# Fitting a minibinder to ribosomal protein uS17c

An isoleucine on a loop of the target, the eukaryotic small ribosomal subunit protein uS17c, offered a nonpolar foothold between two helices of a 94-residue minibinder. The structures and binding effects described here may be plausible, but all were computed and none was measured.

Target sequence: MKPVVGIVVSNKMQKSVVVAVDRLFHNKVYNRYVKRTSKFMAHDETDDCNIGDRVRLDPSRPLSKNKHWVVAEVLRRAKMYVPPSAATASSELGSTAQQAATKSSA

Starting binder: DPELEALERELLRRMRFTLRMLEEDGAMTYEDVKDMSVEERGIAVLRGYYLDRLGFSDAEFDDVMATILRKYPSKPALIEFMANFFETVEEMAQ

The two are predicted to dock like this:
């Protein structure tokens, strides 16, 4: 019963998203670690997740036979294109440090 | 266009991790994409990630890409999206 963090890679189905999660897999035969990417289908009740969003998934009671994860939180949104007009800050206050390097508005 | 140039530099920087991942998997090399425009290179690396790491078919990726292009139809918007996608892939892997 552990939450996982991943990136939304598909939102084609209503109220469902496919989330990619990286895992370290220990190969016991060679005593080596291999990174693997797993896909989890998760319920998105608000239908608000977009491709590229970083999300936390919590385990859940089965919502259907194929779905035992829910999107618990969107940790970072894929950036929305914002027209170069006033009130840019009002749409996304938690922009990452990347934007600070390029933005210099009067 | 300084804003577009800044976005292009950022995309190039942020996609390096994912391209290296694909090179290690034997799925893609820098030589495969070196002659492409920045936008084309970003799309090629994104396709490579979906096919190699996520097991999508080409047709499945085409559907995903169509969704992305519908949401980010301008060149600056698409480039910013891809830069943020690759940054998130890198963050997830750490």
């Amino acid at each position: 019963m552990k939450p996982v963090v991943g990136i939304v890679v598909s939102n084609k189905m209503q109220k469902s998203v496919v989330v990619a999660v990286d895992r370290l897999f220990h190969n016991k035969v060679y005593n080596r670690y291999v990174k693997r990417t797993s896909k989890f289908m998760a319920h998105d009740e608000t239908d608000d997740c977009n491709i590229g969003d970083r999300v936390r998934l919590d385990p859940s009671r089965p919502l259907s036979k194929n779905k035992h994860w829910v999107v618990a939180e969107v940790l970072r949104r894929a950036k929305m294109y914002v027209p170069p007009s006033a009130a840019t800050a009002s749409s996304e206050l938690g922009s990452t440090a990347q934007q600070a390097a390029t933005k210099s508005s009067a | 266009d300084p804003e577009l140039e800044a976005l292009e530099r950022e995309l190039l920087r942020r996609m390096r991790f994912t391209l290296r991942m694909l090179e290690e998997d034997g799925a893609m090399t820098y030589e495969d994409v070196k002659d492409m425009s920045v936008e084309e290179r970003g799309i090629a690396v994104l396709r490579g990630y979906y096919l190699d790491r996520l097991g999508f078919s080409d047709a499945e990726f085409d559907d995903v890409m169509a969704t992305i292009l519908r949401k980010y139809p301008s060149k600056p918007a698409l480039i910013e999206f891809m830069a943020n996608f690759f940054e998130t892939v890198e963050e997830m892997a750490q």

That isoleucine, Ile51, lay against the binder's Thr67, Ile68 and Phe81. On a nearby strand, target Val9 met binder Tyr50, Leu54 and Phe56, while target Ile7 met binder Phe85, Thr88 and Met92. Every replacement was made in the binder, and each variant was compared with the template, meaning the best design up to that point.

## The strand surface and the loop around target Lys79

The first variant, with tyrosine in place of both Arg13 and Phe56, ranked level with the start. Position 13, in helix 1, had no lasting target contact either way. Loop residue 56 traded target Val9 for Lys39, while binder Tyr72 reached target Met80 and binder Thr88 hydrogen-bonded to target Arg76. Gains and losses may have cancelled, and the start remained the template.

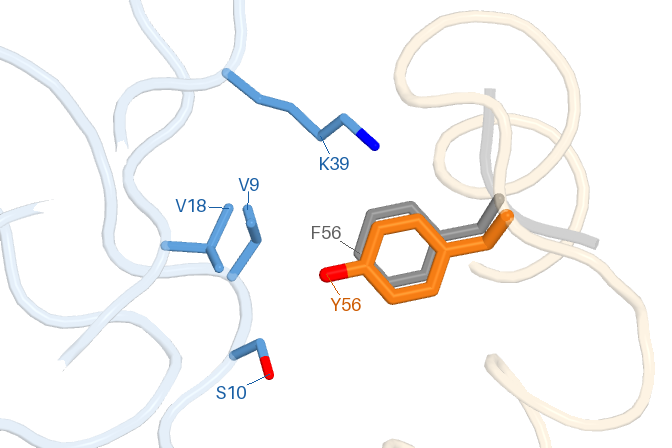
Tyrosine (orange) in place of binder Phe56 (gray), with target Val9, Ser10, Val18 and Lys39 in blue. Throughout, dashed lines are the polar contacts of just the one model drawn; the text follows the consensus of the predictions, so the two can differ.

Valine in place of Glu80 was predicted to strengthen binding. This helix 4 position kept its contact with target Lys79 and added target Tyr81, while binder Glu3 gained a hydrogen bond to that tyrosine and contact with target Pro84. A small nonpolar side chain probably suited the aromatic ring better than a carboxylate did. This variant became the template.

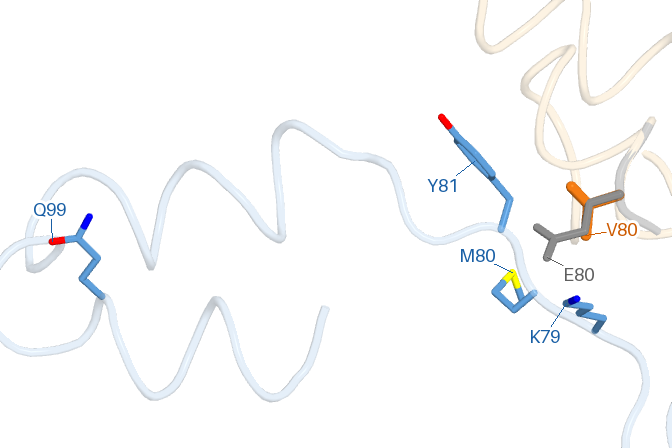
Valine in place of binder Glu80, beside target Lys79, Met80 and Tyr81.

With phenylalanine in place of Leu54 and leucine in place of Phe81, the design ranked worse. In helix 2, the new ring reached target Ile7 and Ala20 but gave up Thr37 and the backbone hydrogen bond to Lys39. In helix 4, the smaller leucine lost target Ala78 and only grazed Ile51. Binder Glu3 also left target Tyr81. Either replacement could have been responsible.

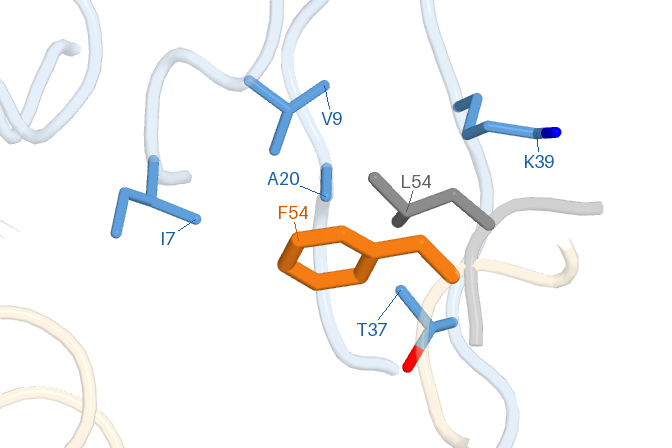
Phenylalanine in place of binder Leu54, among target Ile7, Val9, Ala20, Thr37 and Lys39.

A variant with asparagine in place of Tyr49, tryptophan in place of Phe56, isoleucine in place of Phe85 and glutamine in place of Glu91 ranked far worse. It could not be placed reliably on the target, so its contacts were unknown. In the template, Phe56 had covered target Val9 and Lys39, Phe85 had covered target Ile7 and Gly52, and Glu91 had formed salt bridges with target Arg54 and Arg76. Disturbing shape and charge together may have been too much.

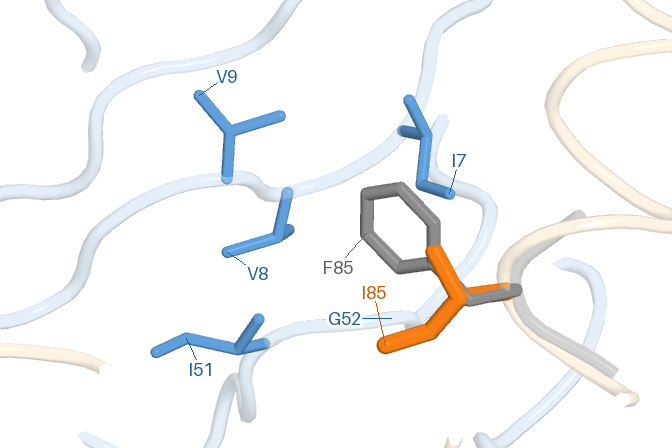
Isoleucine in place of binder Phe85, overlaid on the template's pose near target Ile7, Val9, Ile51 and Gly52.

## Around target Thr37 and Ile7

Glutamine in place of Arg41, together with threonine in place of Arg53, outperformed the template in silico. Both sat in helix 2, but position 41 made no lasting target contact. Arg53 had hydrogen-bonded to target Thr37 and the backbone of Lys35; the shorter threonine simply rested against Thr37, which binder Leu54 released. Shedding positive charge near a lysine-rich surface may have helped, though neither replacement was tested alone. Both were carried forward.

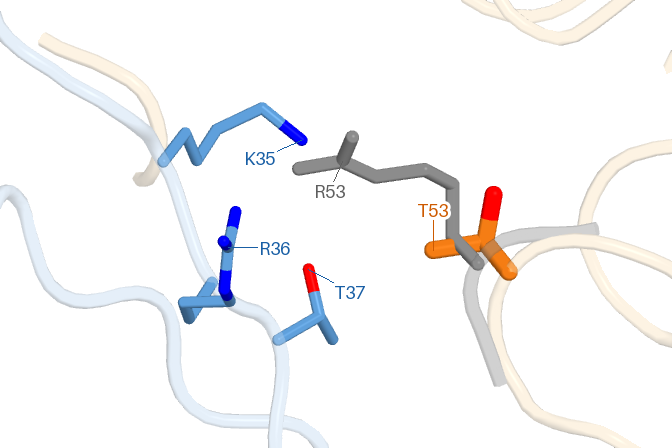
Threonine in place of binder Arg53, beside target Lys35, Arg36 and Thr37.

Leucine in place of Thr88 left predicted binding about the same. From helix 4, it still touched target Ile7 and Arg54, and it exchanged a hydrogen bond to target Arg76 for nonpolar contact. Binder Met92 lost target Gly6. The trade appeared even, and the template kept threonine.

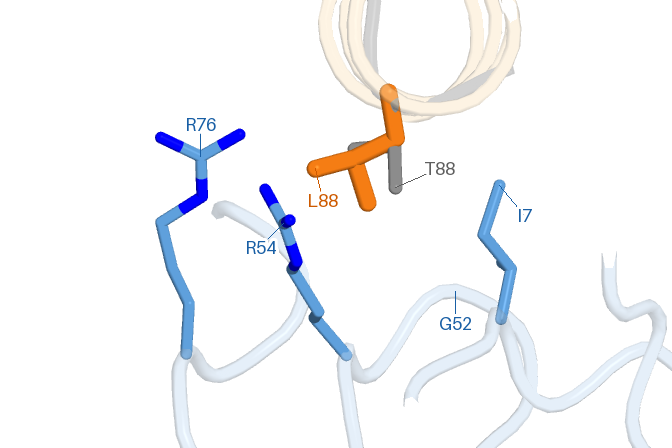
Leucine in place of binder Thr88, with target Ile7, Arg54 and Arg76.

The design ranked far worse with tyrosine in place of Lys71, isoleucine in place of both Tyr72 and Pro76, and tryptophan in place of Met92. The tryptophan, late in helix 4, spread over target Val5 to Ile7 and hydrogen-bonded to Asp22, and the new tyrosine bonded to target Asn11. However, positions 71 and 72 let go of target Met80, and position 76 left target Tyr81. Those losses plausibly outweighed the gains.

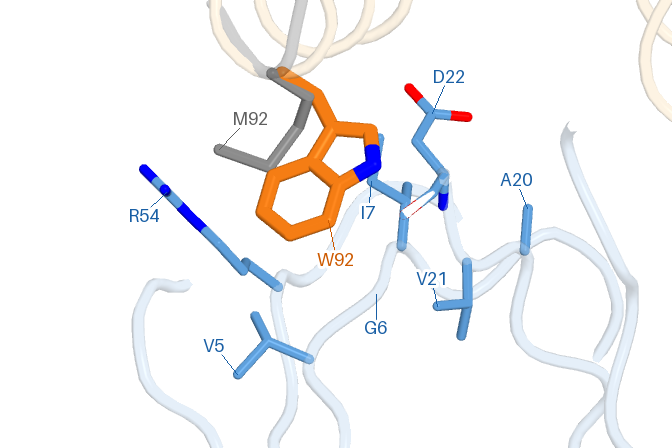
Tryptophan in place of binder Met92 near target Val5, Gly6, Ile7 and Asp22, with the old binder overlaid on the new pose.

## The neighbours of target Val9 and Tyr81

Valine in place of Glu3, tryptophan in place of Phe56, tyrosine in place of Lys71 and isoleucine in place of Ala77 were together expected to hurt greatly. The tryptophan kept the old ring's partners and added target Val18. Meanwhile, target Tyr81 lost binder positions 3, 7 and 76, and target Met80 lost position 71. A loosened hold on that loop was a likely cause, although no single replacement could be blamed.

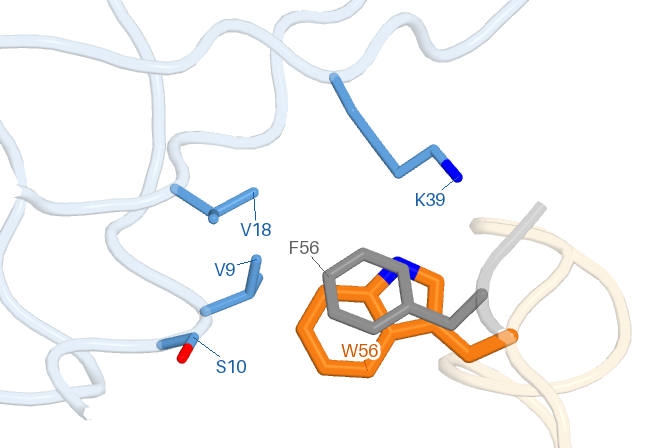
Tryptophan in place of binder Phe56, among target Val9, Ser10, Val18 and Lys39.

Tyrosine in place of Met21 and aspartate in place of Tyr50 were predicted to weaken binding sharply. No trustworthy arrangement of the complex emerged. Met21, in helix 1, had only brushed target Lys35, whereas Tyr50, in helix 2, had covered target Val9 and hydrogen-bonded to its backbone. A short, charged aspartate would probably do neither job, though added bulk at position 21 might also have mattered.

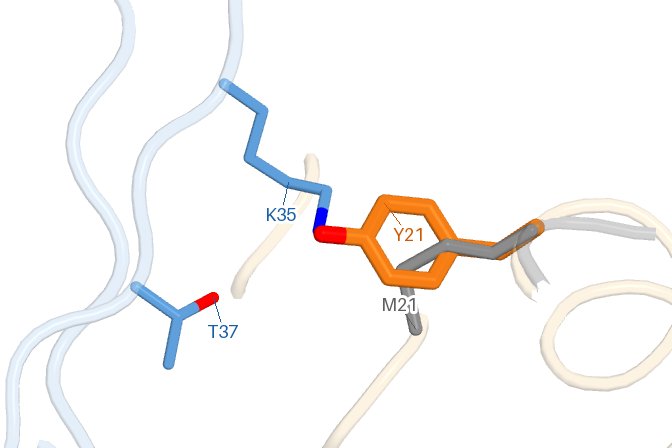
Tyrosine in place of binder Met21, overlaid on the template's pose near target Lys35 and Thr37.

Leucine in place of Glu3 underperformed in silico. The glutamate, early in helix 1, had lain against target Tyr81 and hydrogen-bonded to it. Leucine, whose side chain cannot form such a bond, found no stable partner, and binder Phe81 also lost target Ala78. This single replacement suggested that the tyrosine benefited from a polar partner as well as nonpolar cover.

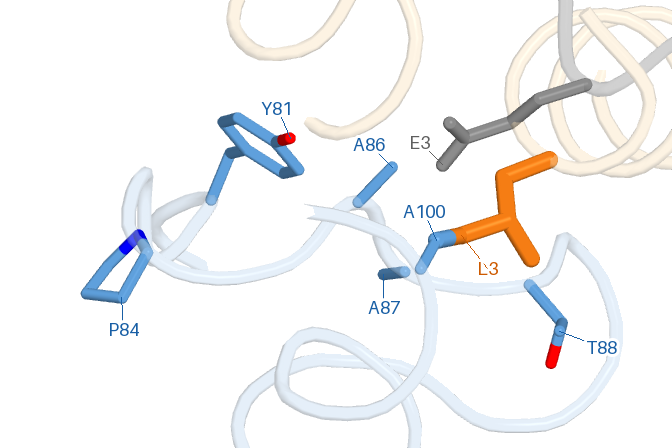
Leucine in place of binder Glu3, with target residues including Tyr81 and Pro84.

## Helix 4 and the target surface from Arg76 to Tyr81

Alanine in place of Ile79 made no appreciable difference to the ranking. Neither side chain engaged the target consistently, which probably explained the tolerance. Binder Ala93 gained a backbone hydrogen bond to target Lys35 without evident benefit, and the template was unchanged.

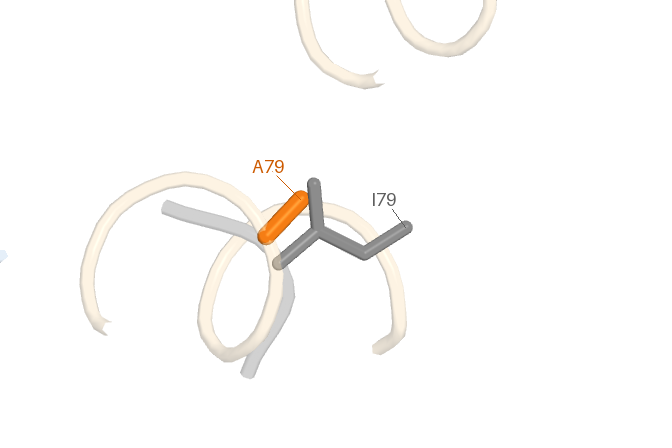
Alanine in place of binder Ile79, with no target residue near enough to draw.

Serine in place of Phe56, tyrosine in place of Asn84, aspartate in place of Glu87 and histidine in place of Val89 ranked worse as a set. The tyrosine lay along target Arg76 to Lys79 and added hydrogen bonds, the aspartate formed a salt bridge with Arg76, and the histidine stayed marginal. Serine, however, lost the ring's contacts with target Val9 and Ser10, which may have cost more than helix 4 gained.

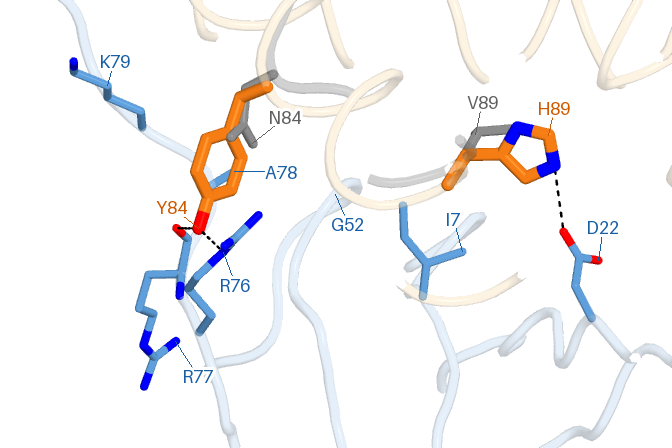
Tyrosine in place of binder Asn84 and histidine in place of Val89, with target Ile7, Asp22 and Arg76 to Lys79.

Much weaker binding was predicted for leucine in place of Glu3, aspartate in place of Met21, lysine in place of Ala77 and histidine in place of Asn84. The aspartate paired with target Lys35, the lysine met target Met80, and the histidine bonded to the backbone of target Gly52. Yet target Tyr81 again lost binder positions 3, 7 and 76, and the new contacts apparently could not compensate.

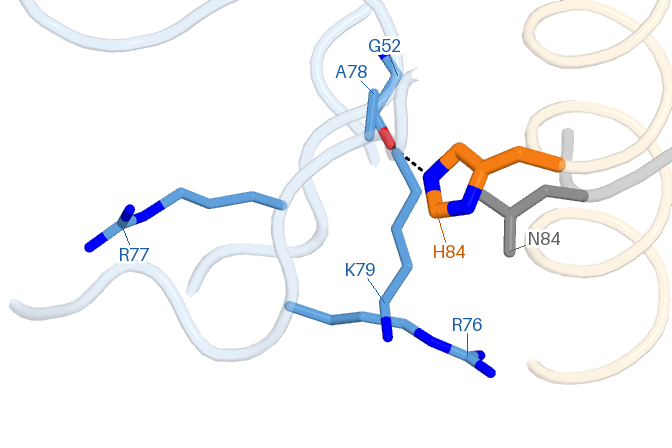
Histidine in place of binder Asn84, near target Gly52, Arg76, Ala78 and Lys79.

On its own, valine in place of Phe81 was expected to hurt. The ring had spanned target Ile51 and Ala78, while valine scarcely reached Ile51. Binder Thr67 also slipped off Ile51, and binder Lys71 and Tyr72 left target Met80. As with the earlier leucine, the smaller side chain seemed unable to fill the space.

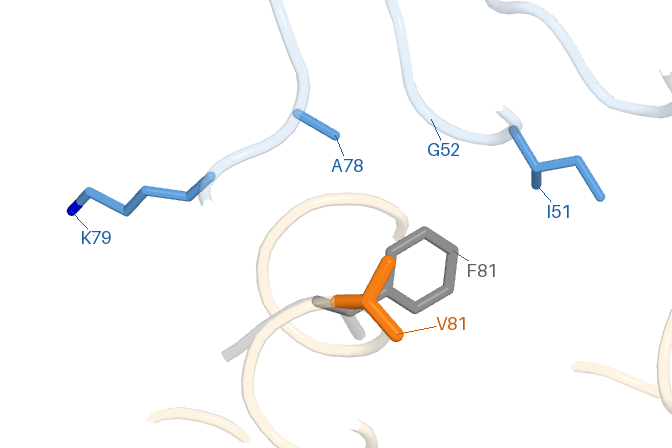
Valine in place of binder Phe81, with target Ile51, Gly52, Ala78 and Lys79.

A variant carrying methionine in place of Leu54, arginine in place of Ile68, tyrosine in place of Pro76 and glutamine in place of Phe81 underperformed badly in silico. Methionine shifted to target Ala20 and Thr37, abandoning Val9 and Lys39. Glutamine bonded to the backbone of target Ile51 but lost the ring's nonpolar contacts. Positions 68 and 76 kept their partners, although arginine brought a charge beside Ile51. Poorer cover of Val9 and Ile51 was a reasonable explanation.

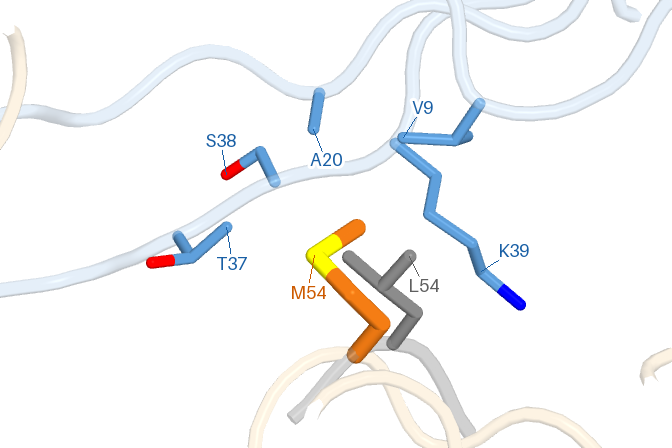
Methionine in place of binder Leu54, among target Val9, Ala20, Thr37 and Lys39.

Phenylalanine in place of Tyr50, aspartate in place of Gly55, glutamate in place of Val80 and glutamine in place of Thr88 were predicted to weaken binding. Lacking a hydroxyl, the ring at 50 touched target Val9 without bonding to its backbone. Position 88 lost its hydrogen bond to target Arg76, and position 55 stayed peripheral. Target Tyr81 lost binder positions 3, 7 and 80, consistent with undoing the earlier benefit of valine.

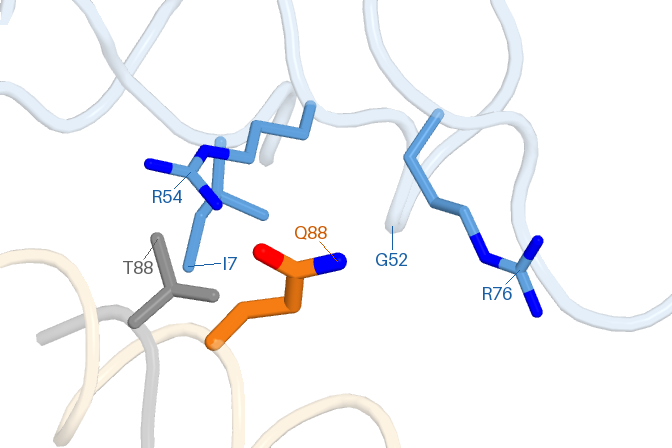
Glutamine in place of binder Thr88, near target Ile7, Arg54 and Arg76.

With lysine in place of Glu39, glutamine in place of Val80 and arginine in place of both Glu87 and Glu90, the design ranked worse. Glutamine touched target Tyr81 and bonded to its backbone but lost Lys79, and the arginine at 87 sat near target Arg76, a like charge. Positions 39 and 90 had no regular partners, but the overall gain in positive charge may have suited this basic surface poorly.

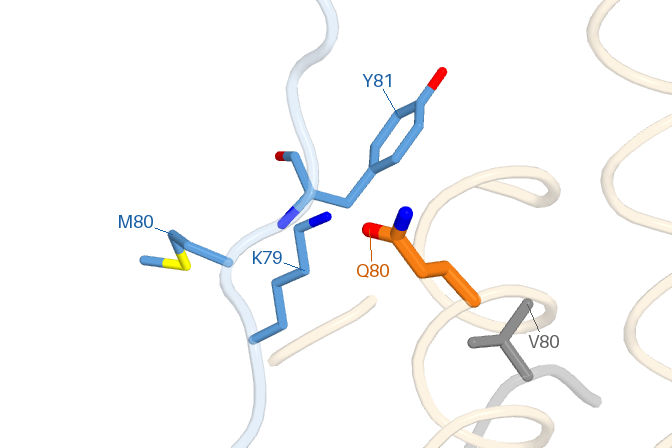
Glutamine in place of binder Val80, beside target Lys79, Met80 and Tyr81.

Serine in place of Asp1, asparagine in place of Arg14, threonine in place of Pro76 and leucine in place of Thr88 together outperformed the template in silico. Threonine kept target Tyr81, leucine lay against target Ile7, Arg54 and Arg76, and binder Ala93 gained a backbone bond to target Lys35. Positions 1 and 14 had no lasting contacts. Leucine alone had been neutral, but in that variant binder Arg14 had approached target Lys79, so removing a possible repulsion may have helped. The contacts did not settle the cause, and all four replacements were kept.

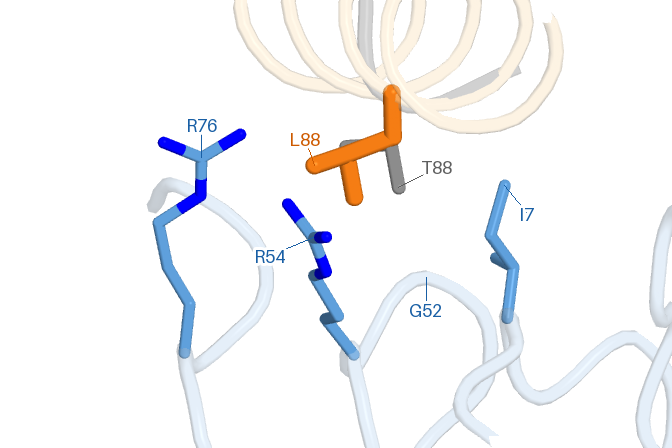
Leucine in place of binder Thr88, with target Ile7, Gly52, Arg54 and Arg76.

## The whole interface

That last variant was the best overall and ranked far better than the start. It carried Ser1, Asn14, Gln41, Thr53, Thr76, Val80 and Leu88, and its interface was predicted with confidence.

Final binder: SPELEALERELLRNMRFTLRMLEEDGAMTYEDVKDMSVEEQGIAVLRGYYLDTLGFSDAEFDDVMATILRKYPSKTALIVFMANFFELVEEMAQ

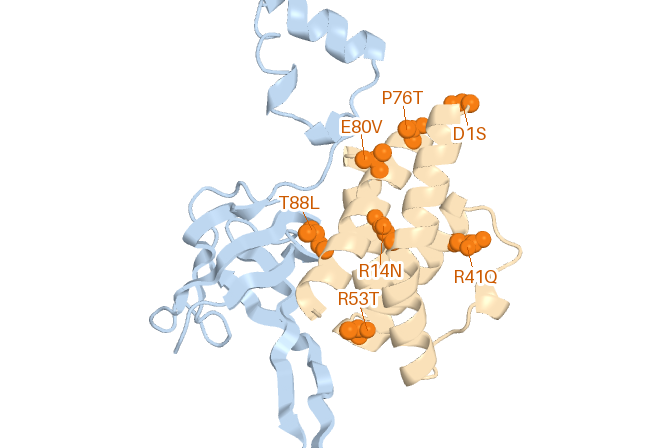
The final complex, with the target pale blue, the binder pale orange and side chains that differ from the start as orange spheres.

The predictions favored well-fitted nonpolar cover for the target's Val9, Ile51 and Ile7. At Val9, that meant binder Tyr50 with its hydrogen-bonding hydroxyl, leucine at 54 and an aromatic ring at 56. At Ile51, it meant a large ring at binder position 81, supported by Thr67 and Ile68. Binder Phe85, Leu88 and Met92 covered Ile7, while acidic Glu91 paired with target Arg54 and Arg76. Many of these positions changed only in combination or not at all, so their individual needs remained uncertain.

Around target Met80 and Tyr81, the predictions favored a small nonpolar residue at binder position 80, a hydrogen-bonding glutamate at 3, and continued contact from positions 7, 71, 72 and 76. They argued against shrinking binder Phe81, adding positive charge near the target's basic residues, and gaining contacts elsewhere at the expense of target Val9, Met80 or Tyr81.